# Side-chain substitutions in a minibinder for a bacterial chorismate mutase domain

The starting design is a 66-residue minibinder with three helices, modelled against a bacterial chorismate mutase domain-containing protein. All structures and binding effects described here are computed, and none has been measured.

Target sequence: MPVGNSDPLEVLRGELDRIDEQLLDIIRRRIECCMRIADYKRENDVPMMQPHRIGVVQQRAAEYGAAHHVDRDFLRRLYEVIIDETCRVEDLVIAGPIASPTTGGGSSPE

Starting design: MNYAAYFKTLSEKQGRIFLKEFRKDLIEFIELNLRLVKKGIISPEEAARKIREFARDYNETLEAAQ

Predicted complex (target, then binder):
Amino acid sequence: MPVGNSDPLEVLRGELDRIDEQLLDIIRRRIECCMRIADYKRENDVPMMQPHRIGVVQQRAAEYGAAHHVDRDFLRRLYEVIIDETCRVEDLVIAGPIASPTTGGGSSPE
Amino acid sequence: MNYAAYFKTLSEKQGRIFLKEFRKDLIEFIELNLRLVKKGIISPEEAARKIREFARDYNETLEAAQ
Repeated sequence: MPVGNSDPLEVLRGELDRIDEQLLDIIRRRIECCMRIADYKRENDVPMMQPHRIGVVQQRAAEYGAAHHVDRDFLRRLYEVIIDETCRVEDLVIAGPIASPTTGGGSSPE
Repeated sequence: MNYAAYFKTLSEKQGRIFLKEFRKDLIEFIELNLRLVKKGIISPEEAARKIREFARDYNETLEAAQ
């Protein structure tokens, strides 16, 4: 916190910055968990794509939003972005010039 | 997505796993939608539509397995 400028807005921005750091760390950990799941699926001949999971994840998010006053459509869009990135990263591990050698194509997140 | 077409690309072991997990997700999806209706978050008509669509996809996949 800057000592010479104890502006209430700067205090709130500092709190938001700390929250954003936690958010980024949680997103990183989520991606890492999804990568471990992808490794398990590859090693155990489990289907990489399970697109039926997306509907379940979306409805869980809707239930959370209702209970915590977070907009349902916002959470739907948020999870679409998260799932797209998870799929992109898993595809890079499975295939492509910079990914580890793997079998099979794209995947659905868990 | 055409679940039946995707299912036909799977090995026998993968197909069994896929159907098992799909059925589990259908049950969970029904329970989630019923809770949302009970809480007044979605209408019974919206829940019914979503459940029918999910179930239709499951049934088409099951038929492709036979």

The binder's second helix supplies most of the interface. Near its beginning, Q14, I17 and F18 meet the target loop running from D45 to Q50, as does Y6 from the first helix. Further along, binder D25 and E28 form salt bridges with target arginines, while binder F29 and L32 lie against a target helix around V56 and Q59. At the far end, binder R35 and K39 pair with target E63, and I41, in the following binder loop, rests on target A66.

## Step 1: L32I

The substitution L32I improves predicted binding over the starting design. Leucine at this position in the second helix touches target V56, Q59 and R60. Isoleucine keeps Q59 and R60 but exchanges V56 for E63. The two side chains are equal in size, so branching closer to the backbone may simply fit better against the nonpolar stems of these long polar residues. The L32I variant becomes the working design.

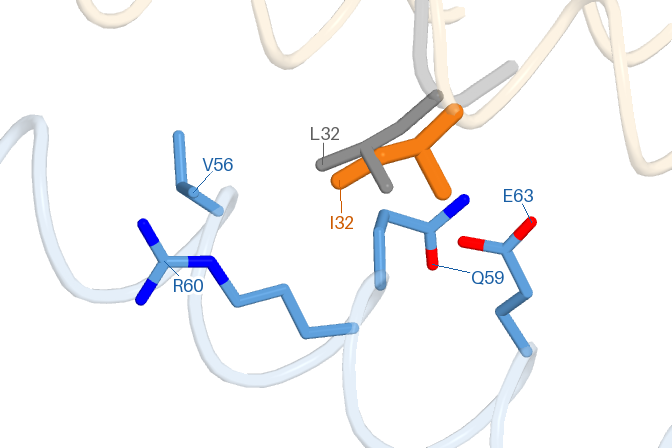
L32I beside target V56, Q59, R60 and E63, with the old side chain in gray, the new one in orange and target residues in blue. The close-ups each come from a single predicted structure, whose polar contacts are dashed; some don't hold up in repeat predictions, and the text doesn't count them.

## Step 2: D25Y + E63R

With D25Y + E63R, the binder scores below the working design. Binder D25, midway along the second helix, forms a hydrogen bond with target H52 and a salt bridge with R53, and lies against R53 and V56. Tyrosine preserves the packing and hydrogen-bonds to R53, but gives up the charge pairing and the H52 bond. Binder I32 also loses target R60.

The binder's own position 63, in the third helix, makes no lasting target contact as either residue. Loss of the aspartate is the likelier cause, although the pair does not separate the effects. Neither substitution is kept.

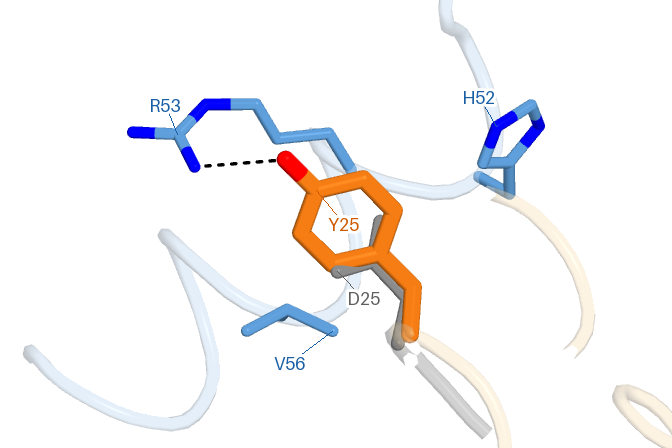
D25Y with target H52, R53 and V56.

## Step 3: D25Y + K39M

The combination D25Y + K39M is predicted to bind more weakly than the working design. Tyrosine again trades the salt bridge to target R53 and the bond to H52 for a hydrogen bond to R53. At the end of the second helix, methionine removes the lysine's salt bridge and only grazes target E63, A66 and A67. Binder Y6 gains a hydrogen bond to the backbone of target M48, apparently too little to compensate. The pair is set aside.

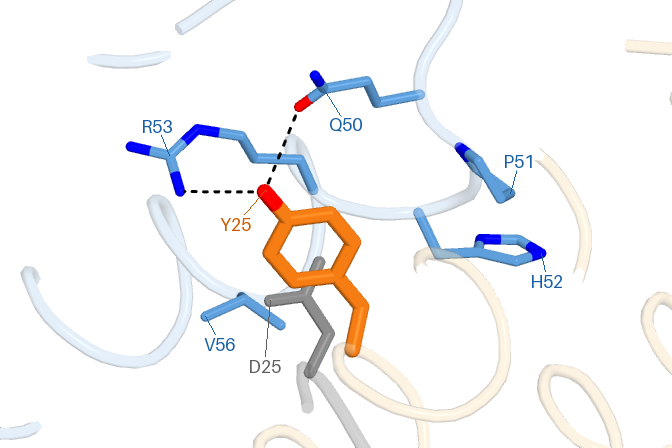
D25Y among target Q50, P51, H52, R53 and V56.

## Step 4: S11T + D25Y

S11T + D25Y ranks lower than the working design. Binder position 11 lies in a loop, where serine and threonine alike only brush target D45. Binder Y25 still rests on target R53 and V56, now with neither a hydrogen bond nor a salt bridge. Binder Y6 gains the backbone bond to target M48, while binder M1 and F18 lose target P51 and H52, respectively. Suspicion falls on the recurring D25Y, and the working design stays as it is.

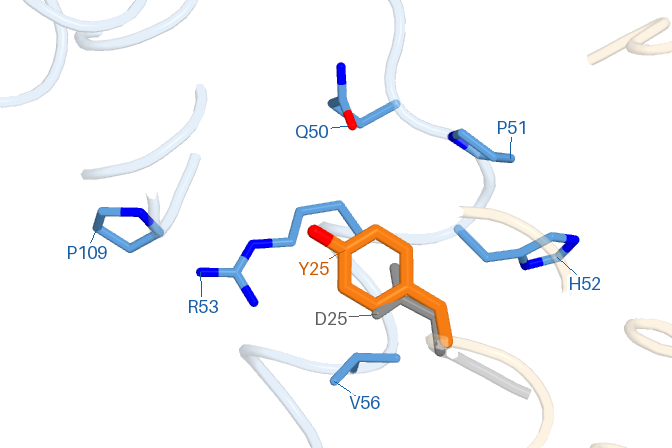
D25Y and its target neighbours, including H52, R53 and V56.

## Step 5: D25W + N33T

Predicted binding is greatly reduced by D25W + N33T. The variant cannot be placed reliably on the target, so its contacts are unknown. Tryptophan replaces the small, charged group that engages target H52 and R53 with a bulky ring system, and threonine may be too short to reproduce the hydrogen bond from binder N33 to target Q59. Either could contribute, and both are discarded.

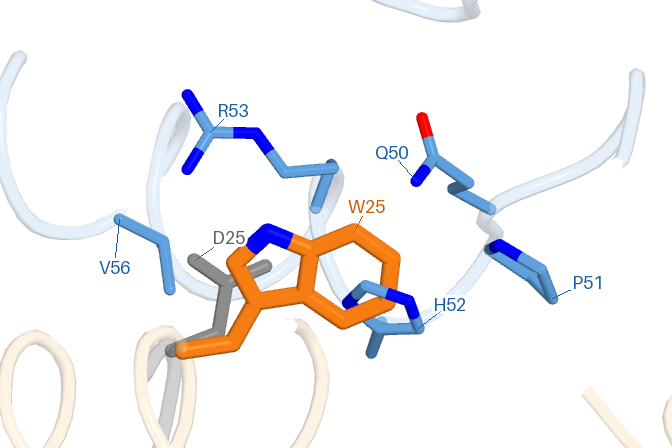
D25W laid onto the earlier design's pose, near target Q50, P51, H52, R53 and V56.

## Step 6: R23G + I41A

The variant R23G + I41A scores above the working design. Binder position 23, in the second helix, has no persistent target contact before or after. In the loop beyond that helix, the isoleucine's packing against target A66 gives way to a hydrogen bond between the alanine's backbone and target R72. Binder L36 gains contact with target A62, while binder K39 loses its salt bridge to target E63.

A smaller side chain may let this end of the binder settle differently, though an indirect effect of the glycine cannot be excluded. Both substitutions join L32I in the working design.

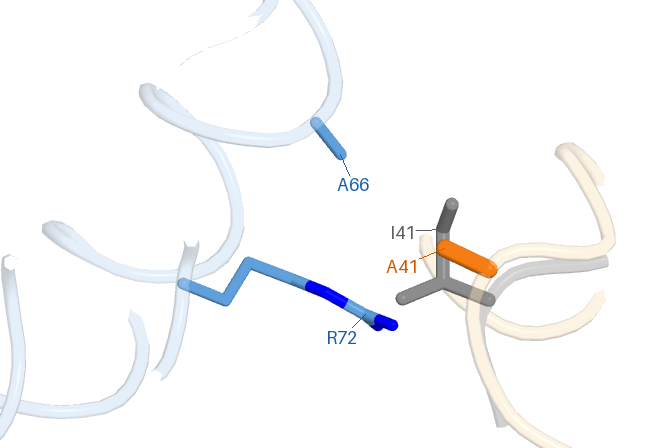
I41A with target A66 and R72.

## Step 7: D25Y

Made alone, D25Y ranks far lower than the updated working design and is rejected. No dependable bound arrangement emerges, so the tyrosine's contacts cannot be described. This time, however, the loss belongs to a single substitution. Together with the earlier tyrosine and tryptophan variants, it suggests that the site beside target H52 and R53 suits a compact, negatively charged group much better than an aromatic ring.

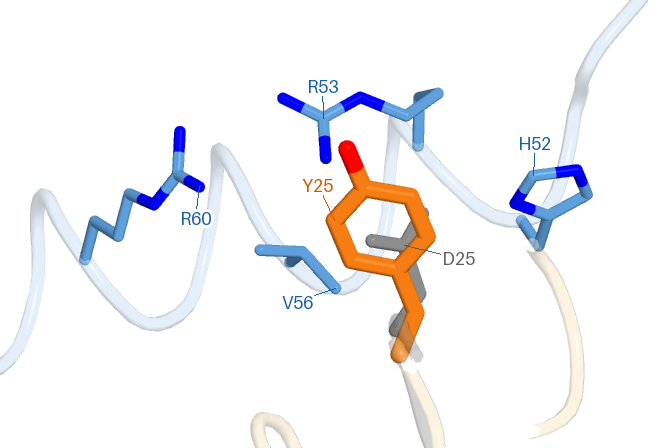
D25Y superimposed on the earlier design's pose, with target H52, R53, V56 and R60.

## Step 8: F22S

F22S reduces predicted binding relative to the working design. The phenylalanine, on the second helix, lies against target H52. Serine maintains contact and adds a hydrogen bond to it. Binder D25 loses its own bond to H52, instead packing against it and bonding to the backbone of target R53. Binder E28 gains a salt bridge to R53, and binder F54 loses target V56. In this setting, the new polar contacts seem not to repay what is lost with the ring, and F22 stays.

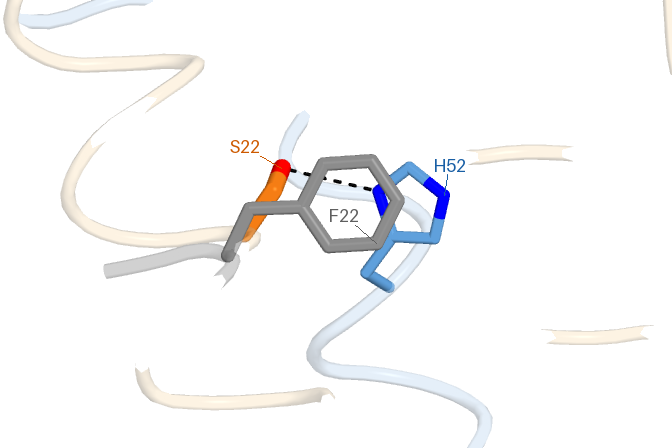
F22S next to target H52.

## Step 9: A41W

The A41W variant is predicted to bind more weakly than the working design. Tryptophan reaches from the binder loop to target A66 and A67, and binder E28 gains a salt bridge to target R53. However, the backbone bond to target R72 disappears, as does the contact between binder L36 and target A62. Both had appeared in step 6, which supports the idea that a small residue permits a better fit here. Alanine is retained.

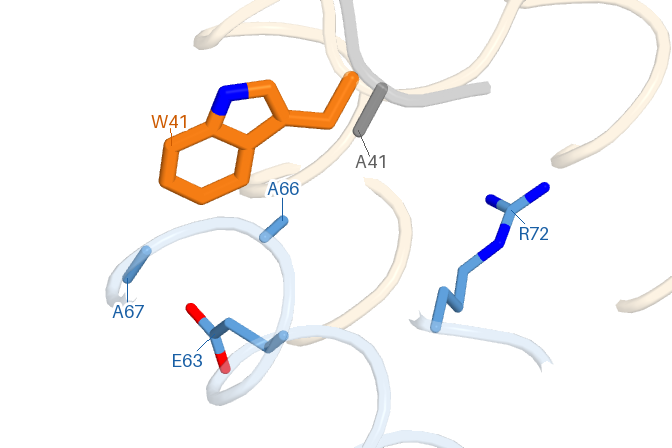
A41W with target E63, A66, A67 and R72.

## Step 10: F29A

With F29A, the binder ranks lower than the working design. The phenylalanine projects from the second helix to cover target G55, V56 and Q59, whereas alanine scarcely reaches Q59. Binder L36 also loses target A62. Because glycine has no side chain, G55 leaves room on the target helix that a broad ring can fill, and a methyl group probably leaves that space empty. F29 remains.

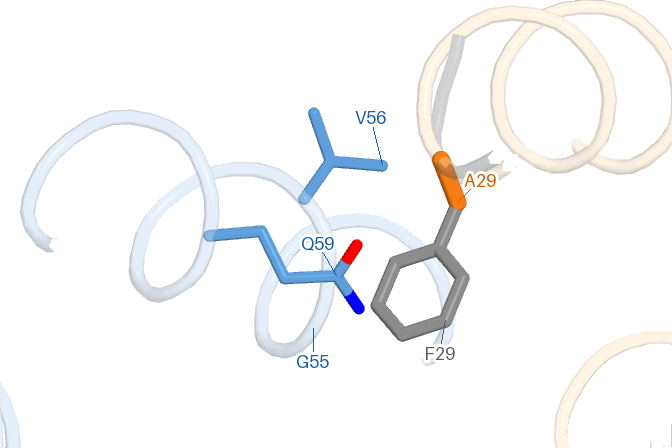
F29A opposite target G55, V56 and Q59.

## Step 11: N33H + K39H

N33H + K39H scores below the working design. Binder H33 preserves the asparagine's hydrogen bond to target Q59 and adds packing against it. Binder K39, by now only in glancing contact with target E63 and A67, becomes a histidine that just brushes A67. Binder L36 again loses target A62. These modest changes do not clearly explain the result, and neither histidine is adopted.

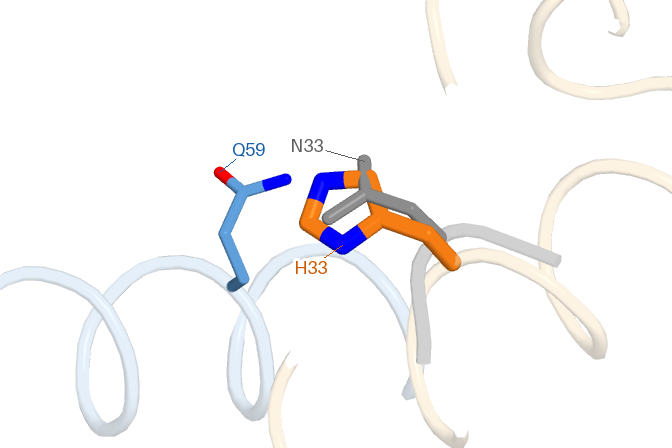
N33H beside target Q59.

## Step 12: K39M

With K39M alone, the binder is predicted to bind more tightly than the working design. Methionine replaces the lysine's marginal contacts with packing against target A66 and A67, although binder I32 loses target E63. A flexible, uncharged side chain plausibly suits this small nonpolar patch.

In step 3, the same substitution came with D25Y, removed a salt bridge and hardly reached these alanines. Here D25 is intact, the bridge is already gone, and binder I41 no longer occupies target A66. K39M enters the working design.

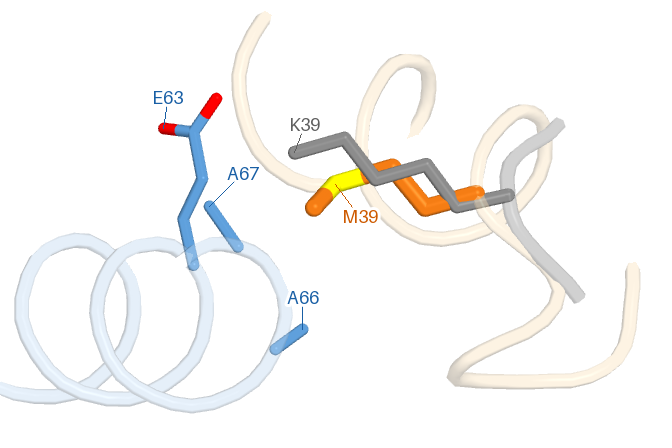
K39M with target E63, A66 and A67.

## Step 13: F18W

Predicted binding is reduced when F18W is added to the working design. Both rings, early in the second helix, lie against target P47, P51 and H52, and tryptophan adds a hydrogen bond to the backbone of target M49. The contacts therefore do not account for the decline, though the larger ring may be harder to accommodate. Phenylalanine is kept.

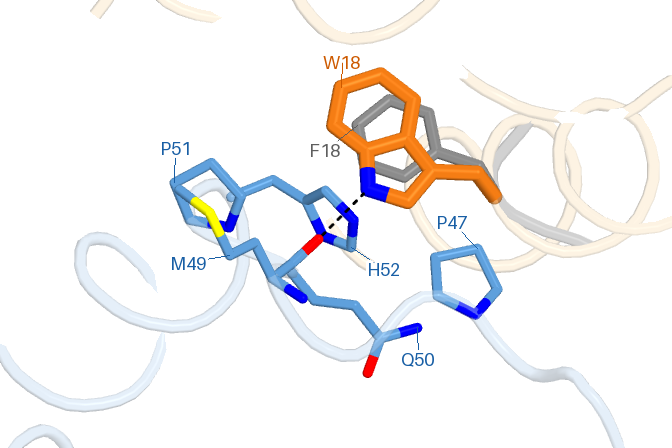
F18W among target P47, M49, Q50, P51 and H52.

## Step 14: I17L + F22Y

The pair I17L + F22Y ranks lower than the working design. Binder I17 sits against target V46 and P47, which leucine only skims. Binder Y22 contacts target H52 as phenylalanine does, with no new bond from its hydroxyl. Binder K13 also loses its hydrogen bond to the backbone of target N44. A looser hold on the target loop is a reasonable explanation, but neither substitution is tested alone. Both are dropped.

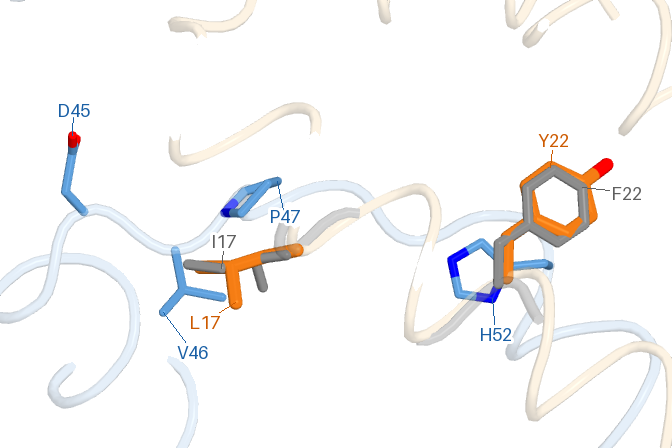
I17L and F22Y with target D45, V46, P47 and H52.

## Step 15: Y6W + F18T

Y6W + F18T scores far below the working design and is not carried forward. Its placement on the target is too uncertain to give contacts. In the working design, binder Y6 rests on target M49 and bonds to its backbone, while binder F18 covers target P47, P51 and H52. Tryptophan lacks the tyrosine's hydroxyl, and threonine cannot span the surface a ring does, so the pair may undermine neighbouring anchors at once.

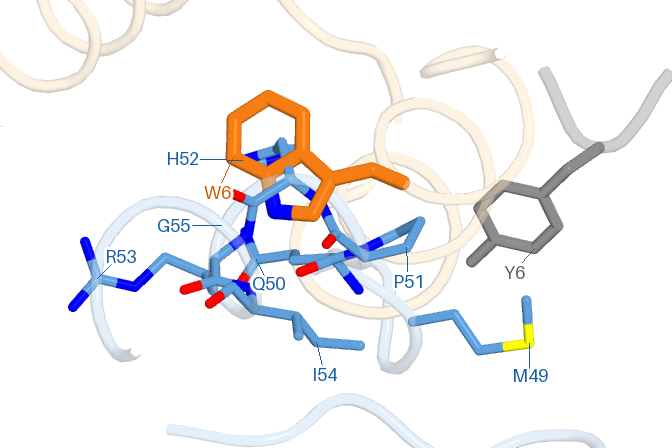
Y6W laid onto the earlier design's pose, beside target residues M49 through G55.

## Step 16: E12P + F22S

E12P + F22S improves predicted binding over the working design, and both substitutions are kept. Binder position 12, at the start of the second helix, has no stable target contact as either residue. As in step 8, binder S22 hydrogen-bonds to target H52, binder D25 exchanges its H52 bond for packing and bonds to the backbone of target R53, and binder E28 gains a salt bridge to R53. Binder M1 and F18 lose target P51 and H52, respectively.

F22S alone ranks lower with much the same polar network, so those contacts do not explain the reversal. Proline is often well tolerated at the start of a helix and may steady the backbone, but the design now also carries K39M, and the cause remains unresolved.

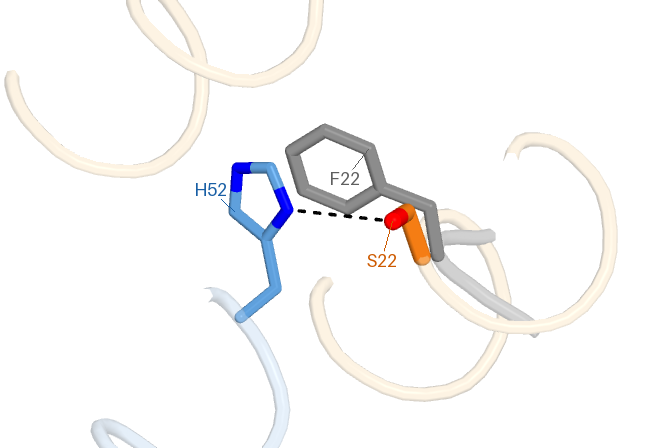
F22S alongside target H52.

## The resulting design

The best design carries E12P + F22S + R23G + L32I + K39M + I41A. It ranks far higher than the starting design, and its interface is predicted with confidence.

Final sequence: MNYAAYFKTLSPKQGRIFLKESGKDLIEFIEINLRLVKMGAISPEEAARKIREFARDYNETLEAAQ

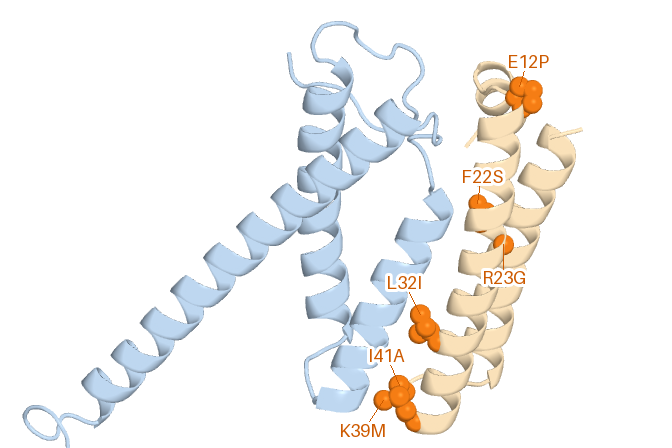
The whole final complex, with the target in pale blue, the binder in pale orange and side chains that differ from the start as orange spheres.

## What this target wants from a binder

At the centre of the interface, the predictions favor acidic side chains: binder D25 against target R53, and binder E28 against R53 and R60. Every variant with an aromatic residue at binder position 25 ranks lower. Nearby, they favor a broad ring at binder position 29, over target G55 and V56, and isoleucine rather than leucine at 32. Binder N33 and R35 supply polar partners for target Q59 and E63.

Around the target loop, the favored design retains binder Y6 against target M49, binder Q14 bonded to target D45, and the nonpolar I17 and F18 against target P47. Enlarging F18 to tryptophan reduces predicted binding despite an added hydrogen bond. Serine at binder position 22, facing target H52, is favored only in the design that also has P12 and M39.

At the far end, the predictions favor methionine at binder position 39 against target A66 and A67, together with a small residue at 41 whose backbone can reach target R72. They argue against a bulky ring at 41, against trimming F29 to alanine, and most strongly against replacing D25 with an aromatic residue or making Y6W + F18T together.